# Designing a minibinder against an anthozoan deoxynucleoside kinase domain

The target is a deoxynucleoside kinase domain-containing protein from Anthozoa, the corals and sea anemones. The sequence used may represent just one domain of it.

Target sequence: MLGTNGFTTSPKKALQNGFTRGHDMRKITVAIEGNIGSGKTTLLKYFRQNPIVEILEEPVKKWQNVGGSNILDLMYKDPKRWSYMFESYVLLSMMKLHHNTQKAPVRLLERSAYSAYFCFIENLHRNGLVTSVEYSIFQEWFEFLLEQQKPQLDLIIYLRTSPENCMKRVKMRSRSEESTVSMDLIQNLHERYEDWLIRKTKFHVPAPVVVVDGNQSLAELFEFYDANSQLLLGIKEVEVAE

The site centres on an extended stretch of the target from Phe19 to Lys27, preceded by a helix bearing Leu15. It also takes in the nonpolar loop residues Pro51, Ile52, Pro105 and Ile235, and a helix bearing Asp226 and Gln230.

Starting binder, 78 residues: EEEDEDRFWYYEYNVGGYRIVQFIVPSKGKLEVPVEIIDAETGKILKTLTYEFSVEDTSKETADAVAEEVAEKVLEEL

Predicted starting complex, target first:
Amino acid sequence: MLGTNGFTTSPKKALQNGFTRGHDMRKITVAIEGNIGSGKTTLLKYFRQNPIVEILEEPVKKWQNVGGSNILDLMYKDPKRWSYMFESYVLLSMMKLHHNTQKAPVRLLERSAYSAYFCFIENLHRNGLVTSVEYSIFQEWFEFLLEQQKPQLDLIIYLRTSPENCMKRVKMRSRSEESTVSMDLIQNLHERYEDWLIRKTKFHVPAPVVVVDGNQSLAELFEFYDANSQLLLGIKEVEVAE
Amino acid sequence: EEEDEDRFWYYEYNVGGYRIVQFIVPSKGKLEVPVEIIDAETGKILKTLTYEFSVEDTSKETADAVAEEVAEKVLEEL
Repeated sequence: MLGTNGFTTSPKKALQNGFTRGHDMRKITVAIEGNIGSGKTTLLKYFRQNPIVEILEEPVKKWQNVGGSNILDLMYKDPKRWSYMFESYVLLSMMKLHHNTQKAPVRLLERSAYSAYFCFIENLHRNGLVTSVEYSIFQEWFEFLLEQQKPQLDLIIYLRTSPENCMKRVKMRSRSEESTVSMDLIQNLHERYEDWLIRKTKFHVPAPVVVVDGNQSLAELFEFYDANSQLLLGIKEVEVAE
Repeated sequence: EEEDEDRFWYYEYNVGGYRIVQFIVPSKGKLEVPVEIIDAETGKILKTLTYEFSVEDTSKETADAVAEEVAEKVLEEL
């Protein structure tokens, strides 16, 4: 092969001629968004080995022990009774994750405070599990918390996976909390994510969105992650369609 | 200087079909420097390295000097 990428000078000379730019950057927060069973765990595991990345998962352990009670279990057993209490704590705990001290240049969050409201609380209201009065109170809390906390979010990765594949993957994982996850729940959450991130019909989209086809094989997904890591980590700007 | 904990310095350069990215991350009394060696054609991360330097300050000048030293180490590994 005829080499045209030659570097035949001293390391110092090559560096001076080749340095694109030393510039200061703000630490980056990226939310991994998607349905139950969409593949978020696999994406997070892919980046776990990357030294510029720290990961903050949904704080499920906290939800399982609030004052000695497992409120996730209460929610699944009687959602009409417990949805307001449960989602109040989810919203609070997710907002707190945005404010954890960040050490790595890039932080990947498993979901966000935004999806807690725009997708999960919204779904519960549409299904009559959160009353209109409760929903009004959630709206006021969410707006207040956004105003006061100003949670950082620089990029949303939407793992866009069909409800059918999400359900299949949920069944394969056999997680105890997911044993009661129904196809209806998955379909409804899919529509909430589509309305928010694709159709953009009701709720504000607070950061640029990169859509990833979660229906691909694992090998194809890893190939995509390999080729697009800088984009997915928010280091390379998302190209805006003209 | 220690108040810059929400920022880092980003350096990149191209060498022999590789794109090298260096992140210089201030941490109390040191600079941590993760490095990614990327296939310039495919965008694939081929290797990651991490360096650490004890420093007196976290100024731009110190970051530039550290970036050059790291780049020399990286180029010798290629």

The binder's first strand pairs with that extended stretch through backbone hydrogen bonds, while its other strands and second helix touch the surrounding surface. All structures and binding outcomes here are computed by a predictive model rather than measured. Each step changes the current lead, meaning the best design so far, and is compared with it.

## Step 1. Positions 8, 11 and 67

This variant has tyrosine in place of Phe8, glutamate in place of Tyr11 and arginine in place of Ala67. Its recognition of the target is predicted to be far poorer than the current lead's, and it is discarded.

In the lead, Phe8 lies against target Met25, Arg26, Lys27 and Pro105, while Tyr11 and Ala67 both meet target Phe19. The variant has no reliable pose to inspect. Placing two charges beside an aromatic ring is plausibly costly, but the three changes cannot be separated.

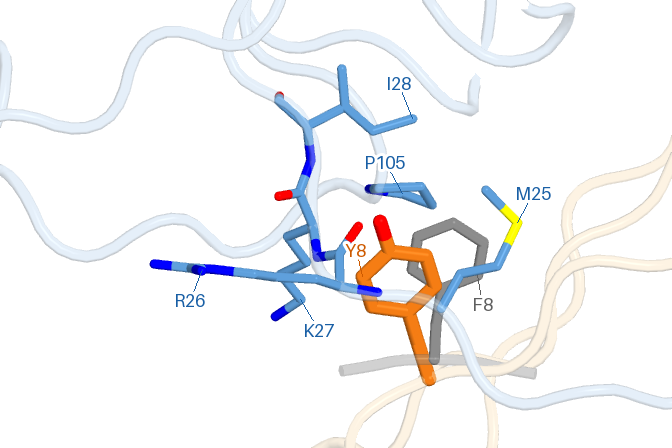
Tyrosine in place of Phe8, laid onto the earlier design's pose near target Met25, Lys27 and Pro105, with the old side chain gray, the new one orange and target residues blue. Only one of the repeated predictions is pictured each time, with dashes for its possible hydrogen bonds; some don't hold up in repeat predictions, and the text doesn't count them.

## Step 2. Position 6

With asparagine in place of Asp6, predicted binding holds steady, and the lead stays as it is.

This first-helix residue forms a backbone-to-backbone hydrogen bond with target Lys27 before and after the change. The bond does not use the side chain, which probably explains why losing the charge matters little.

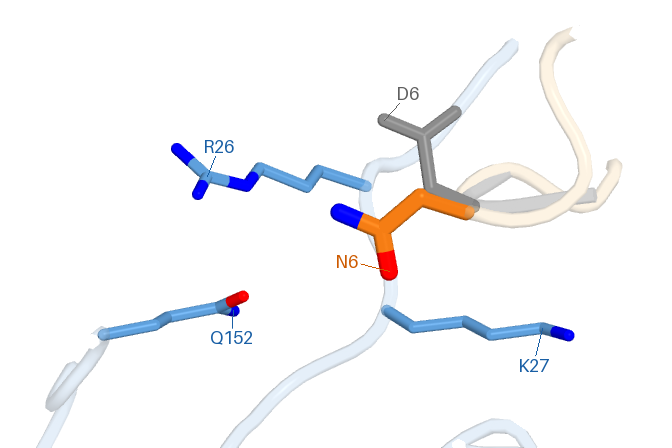
Asparagine in place of Asp6, with target Arg26, Lys27 and Gln152.

## Step 3. Position 19

Proline in place of Arg19 leaves predicted affinity greatly diminished, and the change is dropped.

The arginine only grazes target Gln230, so lost contact hardly explains why no dependable complex emerges. Position 19 lies in the binder's second strand, however. Proline lacks a backbone amide hydrogen and restricts the chain's geometry, so it may distort the sheet.

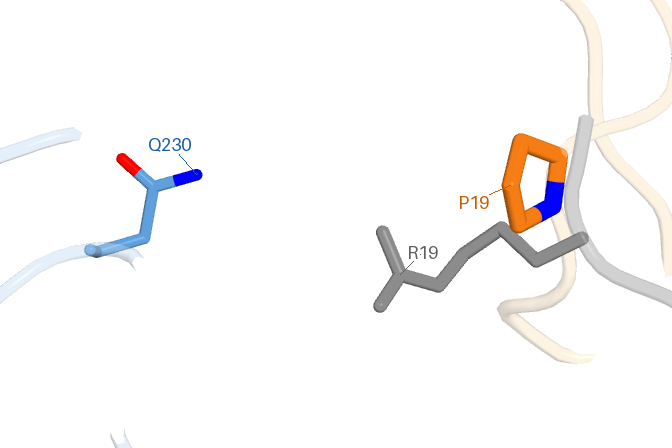
Proline in place of Arg19, with target Gln230.

## Step 4. Position 36

In the variant with leucine in place of Glu36, predicted recognition improves. It becomes the current lead.

From the third strand, the glutamate hydrogen-bonds to target Asn50 and Gln230. Leucine gives up those bonds and rests against target Ile52, while the backbone of binder Gly43 gains a hydrogen bond to target Gln230. The likely lesson is that covering nonpolar surface here is worth more than polar bonds for which water competes.

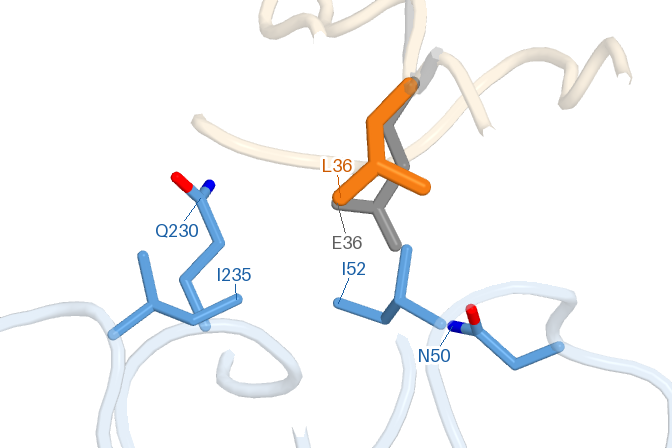
Leucine in place of Glu36, with target Asn50, Ile52, Gln230 and Ile235.

## Step 5. Positions 7, 8 and 44

Leucine in place of Arg7, histidine in place of Phe8 and aspartate in place of Lys44: modelled binding deteriorates sharply, and the lead is unchanged.

In the lead, Arg7 forms a salt bridge with target Asp24, and Lys44, on a loop, forms another with target Asp226. The variant removes both positive charges, puts an acid where it could repel Asp226, and makes the ring at position 8 more polar. Any of these could explain why the model cannot place it with confidence.

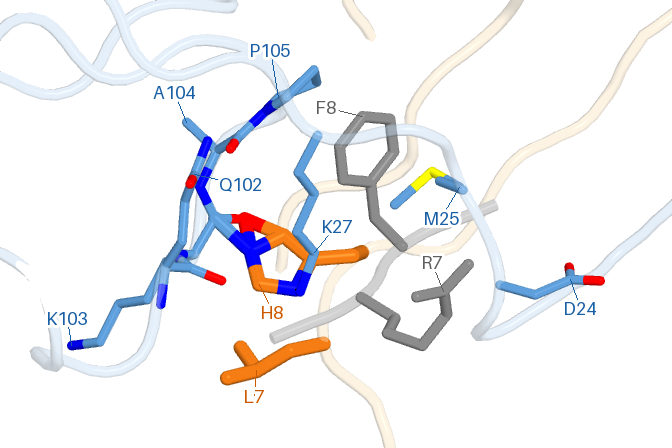
Histidine in place of Phe8 and leucine in place of Arg7, with target Asp24, Met25, Lys27 and Pro105.

## Step 6. Position 6

Asparagine in place of Asp6 is tried again, now alongside Leu36. Predicted affinity is retained at about the same level, and Asp6 stays in the lead.

The backbone bond to target Lys27 persists, and the asparagine adds a hydrogen bond to target Gln152. An extra bond in a model need not bring a computed gain.

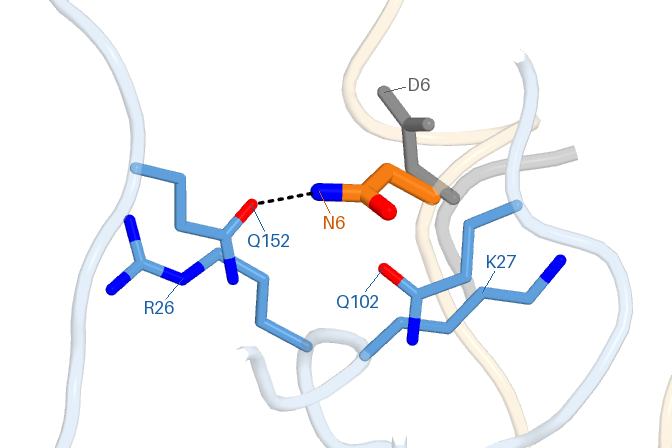
Asparagine in place of Asp6, with target Lys27, Gln102 and Gln152.

## Step 7. Positions 5, 19, 43 and 68

This variant has leucine in place of Glu5, lysine in place of Arg19, phenylalanine in place of Gly43 and arginine in place of Glu68. Predicted recognition is about equal to the current lead's, and none of the changes is kept.

Position 5 keeps its backbone bond to target Lys27, and Lys19 preserves a hydrogen bond that the lead's arginine now makes to target Gln230. Phe43 loses the glycine's backbone bond and merely brushes the target helix there. Position 68 shifts its contact from target Leu15 to Phe19. These positions appear tolerant, although gains and losses could be cancelling.

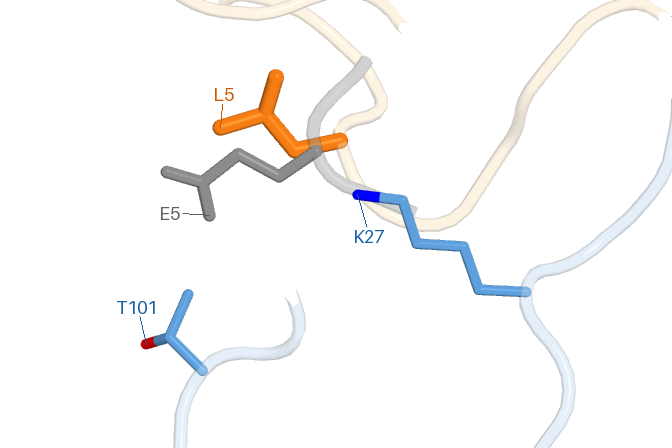
Leucine in place of Glu5, with target Lys27 and Thr101.

## Step 8. Positions 7, 8, 13 and 19

With proline in place of Arg7, leucine in place of Phe8, glycine in place of Tyr13 and asparagine in place of Arg19, predicted binding deteriorates. The variant is set aside.

Pro7 loses the salt bridge to target Asp24, Leu8 no longer reaches target Arg26, Gly13 has no ring to offer target Phe19, and Asn19 loses the bond to target Gln230. Binder residues 5 and 6 also release target Lys27. New contacts elsewhere, including a backbone bond from binder Asn14 to target Gly18, apparently fail to compensate.

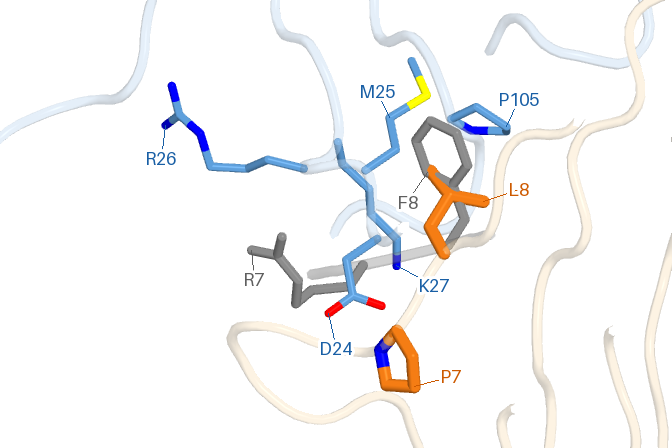
Leucine in place of Phe8 and proline in place of Arg7, with target Asp24 to Lys27 and Pro105.

## Step 9. Position 36

Lysine in place of Leu36 greatly diminishes predicted affinity, so leucine stays.

The contact with target Ile52 gives way to a complex that the model cannot settle. A charged amine probably suits this nonpolar neighbourhood badly. The original glutamate is also charged, but its hydrogen bonds may have offset part of that cost.

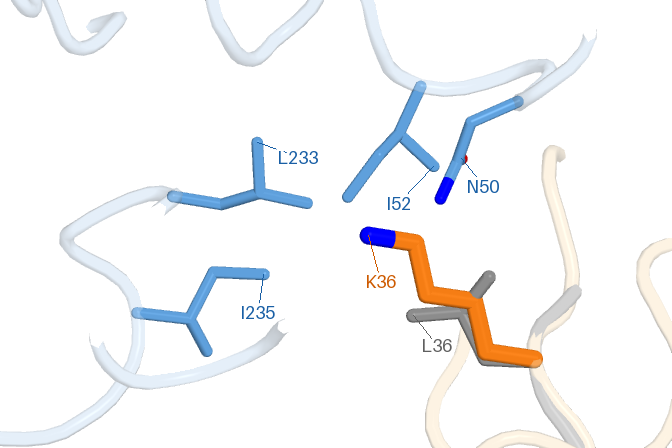
Lysine in place of Leu36, laid onto the earlier design's pose near target Asn50, Ile52, Leu233 and Ile235.

## Step 10. Positions 10, 25 and 34

In the variant with phenylalanine in place of Tyr10, leucine in place of Val25 and isoleucine in place of Pro34, computed recognition improves. All three changes pass into the current lead.

Each keeps its target partners: His23, Met25 and Ile235 for position 10, Pro105 for position 25, and Pro51 and Ile52 for position 34. Binder Leu36 shifts from target Ile52 to Pro51, and the Gly43 bond is lost. Removing a hydroxyl and enlarging two nonpolar side chains may improve the fit, and isoleucine suits a strand better than proline. No single change can be credited.

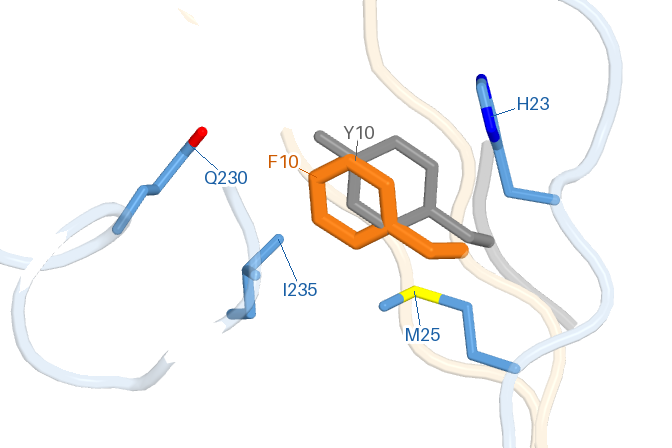
Phenylalanine in place of Tyr10, with target His23, Met25, Gln230 and Ile235.

## Step 11. Positions 5, 11 and 36

Lysine in place of Glu5, isoleucine in place of Tyr11 and tryptophan in place of Leu36: predicted binding falls steeply, and the lead stands.

Lys5 keeps the backbone bond to target Lys27 but brings like charges together. Ile11 still meets target Phe19 but loses Gly22. Trp36 trades target Pro51 for Ile52, Gln230, Leu233 and Ile235. That broader contact does not rescue the variant; the ring may be too bulky, or the other changes may be responsible.

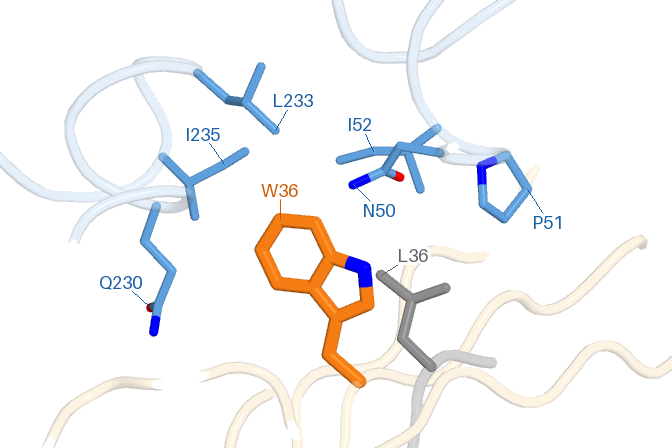
Tryptophan in place of Leu36, with target Pro51, Ile52, Gln230, Leu233 and Ile235.

## Step 12. Position 7

Tyrosine in place of Arg7 diminishes predicted affinity, and arginine is retained.

The ring lies along target Asp24, Met25 and Arg26 but cannot form the salt bridge with Asp24. Binder Phe8 and Leu36 also lose contact with target Arg26 and Pro51, respectively. Because this change is made alone, it gives the clearest evidence that position 7 benefits from a positive charge.

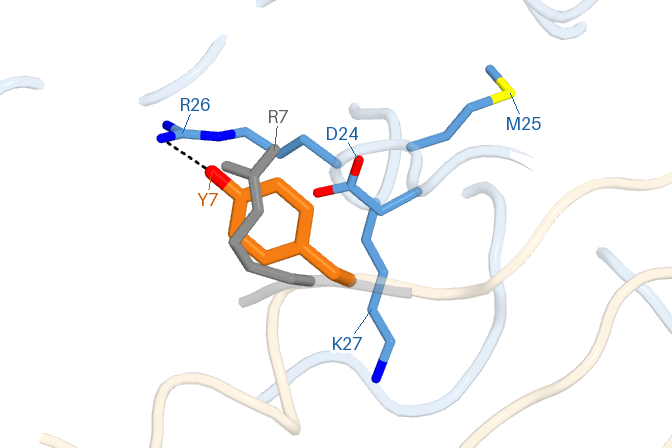
Tyrosine in place of Arg7, with target Asp24, Met25, Arg26 and Lys27.

## Step 13. Positions 25, 44, 60 and 67

This variant has tryptophan in place of Leu25, tyrosine in place of Lys44, phenylalanine in place of Lys60 and methionine in place of Ala67. Predicted recognition is far poorer, and the lead is unchanged.

In the lead, Leu25 meets target Pro105, Lys44 meets target Asp226, Ala67 meets target Phe19, and Lys60 skims target Gly22. Every replacement is bulkier, so crowding is a reasonable guess, but without a trustworthy pose it cannot be located.

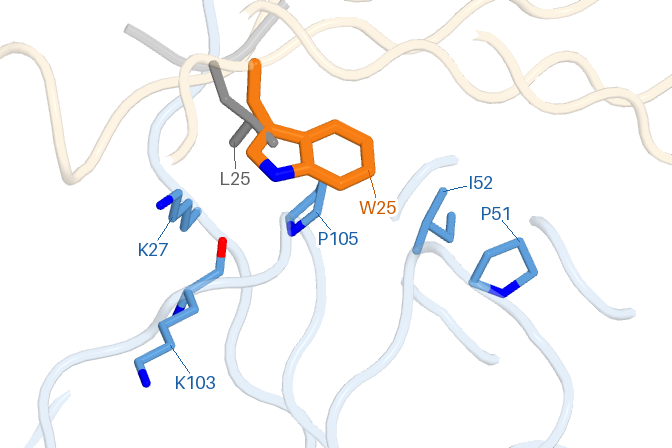
Tryptophan in place of Leu25, with target Lys27, Pro51, Ile52 and Pro105.

## Step 14. Positions 6, 9, 48 and 60

With asparagine in place of Asp6, phenylalanine in place of Trp9, asparagine in place of Thr48 and leucine in place of Lys60, modelled binding improves. This becomes the current lead.

Positions 6, 9 and 48 keep their contacts with target Lys27, Asp24 and Pro51, respectively. Leu60, on the second helix, settles against target Gly22, which the lysine hardly reached, while binder Ala67 leaves target Phe19. A glycine exposes backbone that leucine can cover, offering one possible explanation. Asn6 alone made no clear difference earlier, so the gain probably involves the other changes.

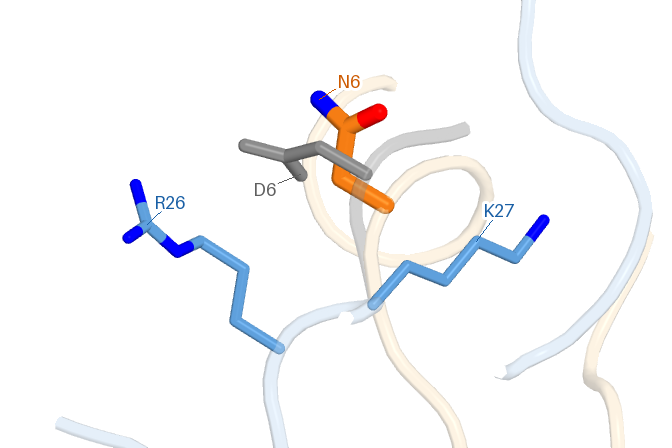
Asparagine in place of Asp6, with target Arg26 and Lys27.

## Step 15. Positions 7, 9, 23 and 34

Leucine in place of Arg7, leucine in place of Phe9, valine in place of Phe23 and alanine in place of Ile34 together leave predicted affinity much diminished. None is kept.

Leu7 forfeits the salt bridge to target Asp24, though Leu9 still touches that residue. Val23 no longer reaches target Ile235, and Ala34 loses target Ile52. Lost charge pairing and thinner nonpolar coverage probably both contribute.

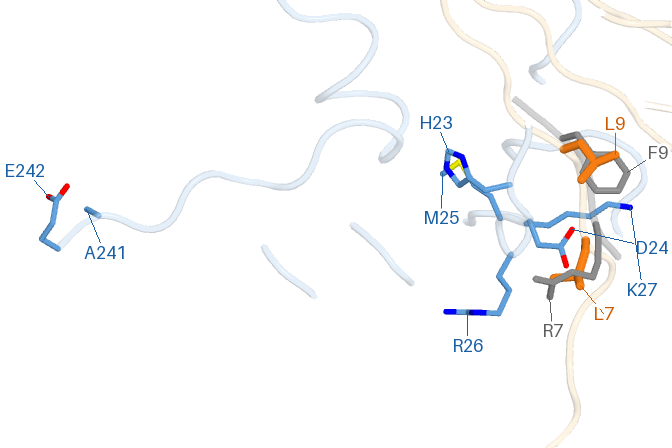
Leucine in place of both Arg7 and Phe9, with target His23 to Lys27.

## The best design

The lead from step 14 is best overall, with a confidently modelled interface and far better predicted binding than the starting binder. It carries Leu36 from step 4; Phe10, Leu25 and Ile34 from step 10; and Asn6, Phe9, Asn48 and Leu60 from step 14.

Final sequence: EEEDENRFFFYEYNVGGYRIVQFILPSKGKLEVIVLIIDAETGKILKNLTYEFSVEDTSLETADAVAEEVAEKVLEEL

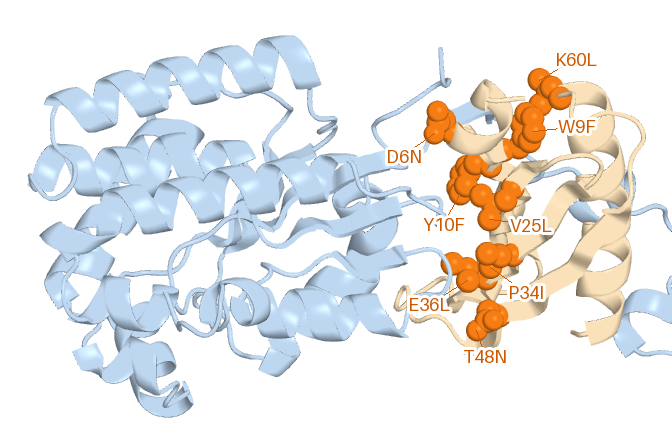
The whole final complex, with the target pale blue, the binder pale orange and side chains that differ from the start as orange spheres.

## What this target wants from a binder

The predictions favor a binder whose backbone, at positions 6, 8, 10 and 12, pairs with target Lys27, Met25, His23 and Thr20. Along this edge they favor arginine at 7 opposite target Asp24, phenylalanines at 8 and 10 against target Met25, and tyrosines at 11 and 13 around target Phe19. Support for these rings comes only from contacts and combined changes.

Over target Pro51, Ile52, Pro105 and Ile235, the favored binder side chains are nonpolar: phenylalanine at 23, leucine at 25 and 36, and isoleucine at 34. The best design also places leucine at 60 against target Gly22 and keeps lysine at 44 near target Asp226. Position 6 accepts either aspartate or asparagine.

Single changes argue against proline at 19, lysine at 36 and tyrosine at 7. Less directly, the predictions disfavor tryptophan at 25 or 36, smaller residues at 23 and 34, and charges at 11 and 67 beside target Phe19.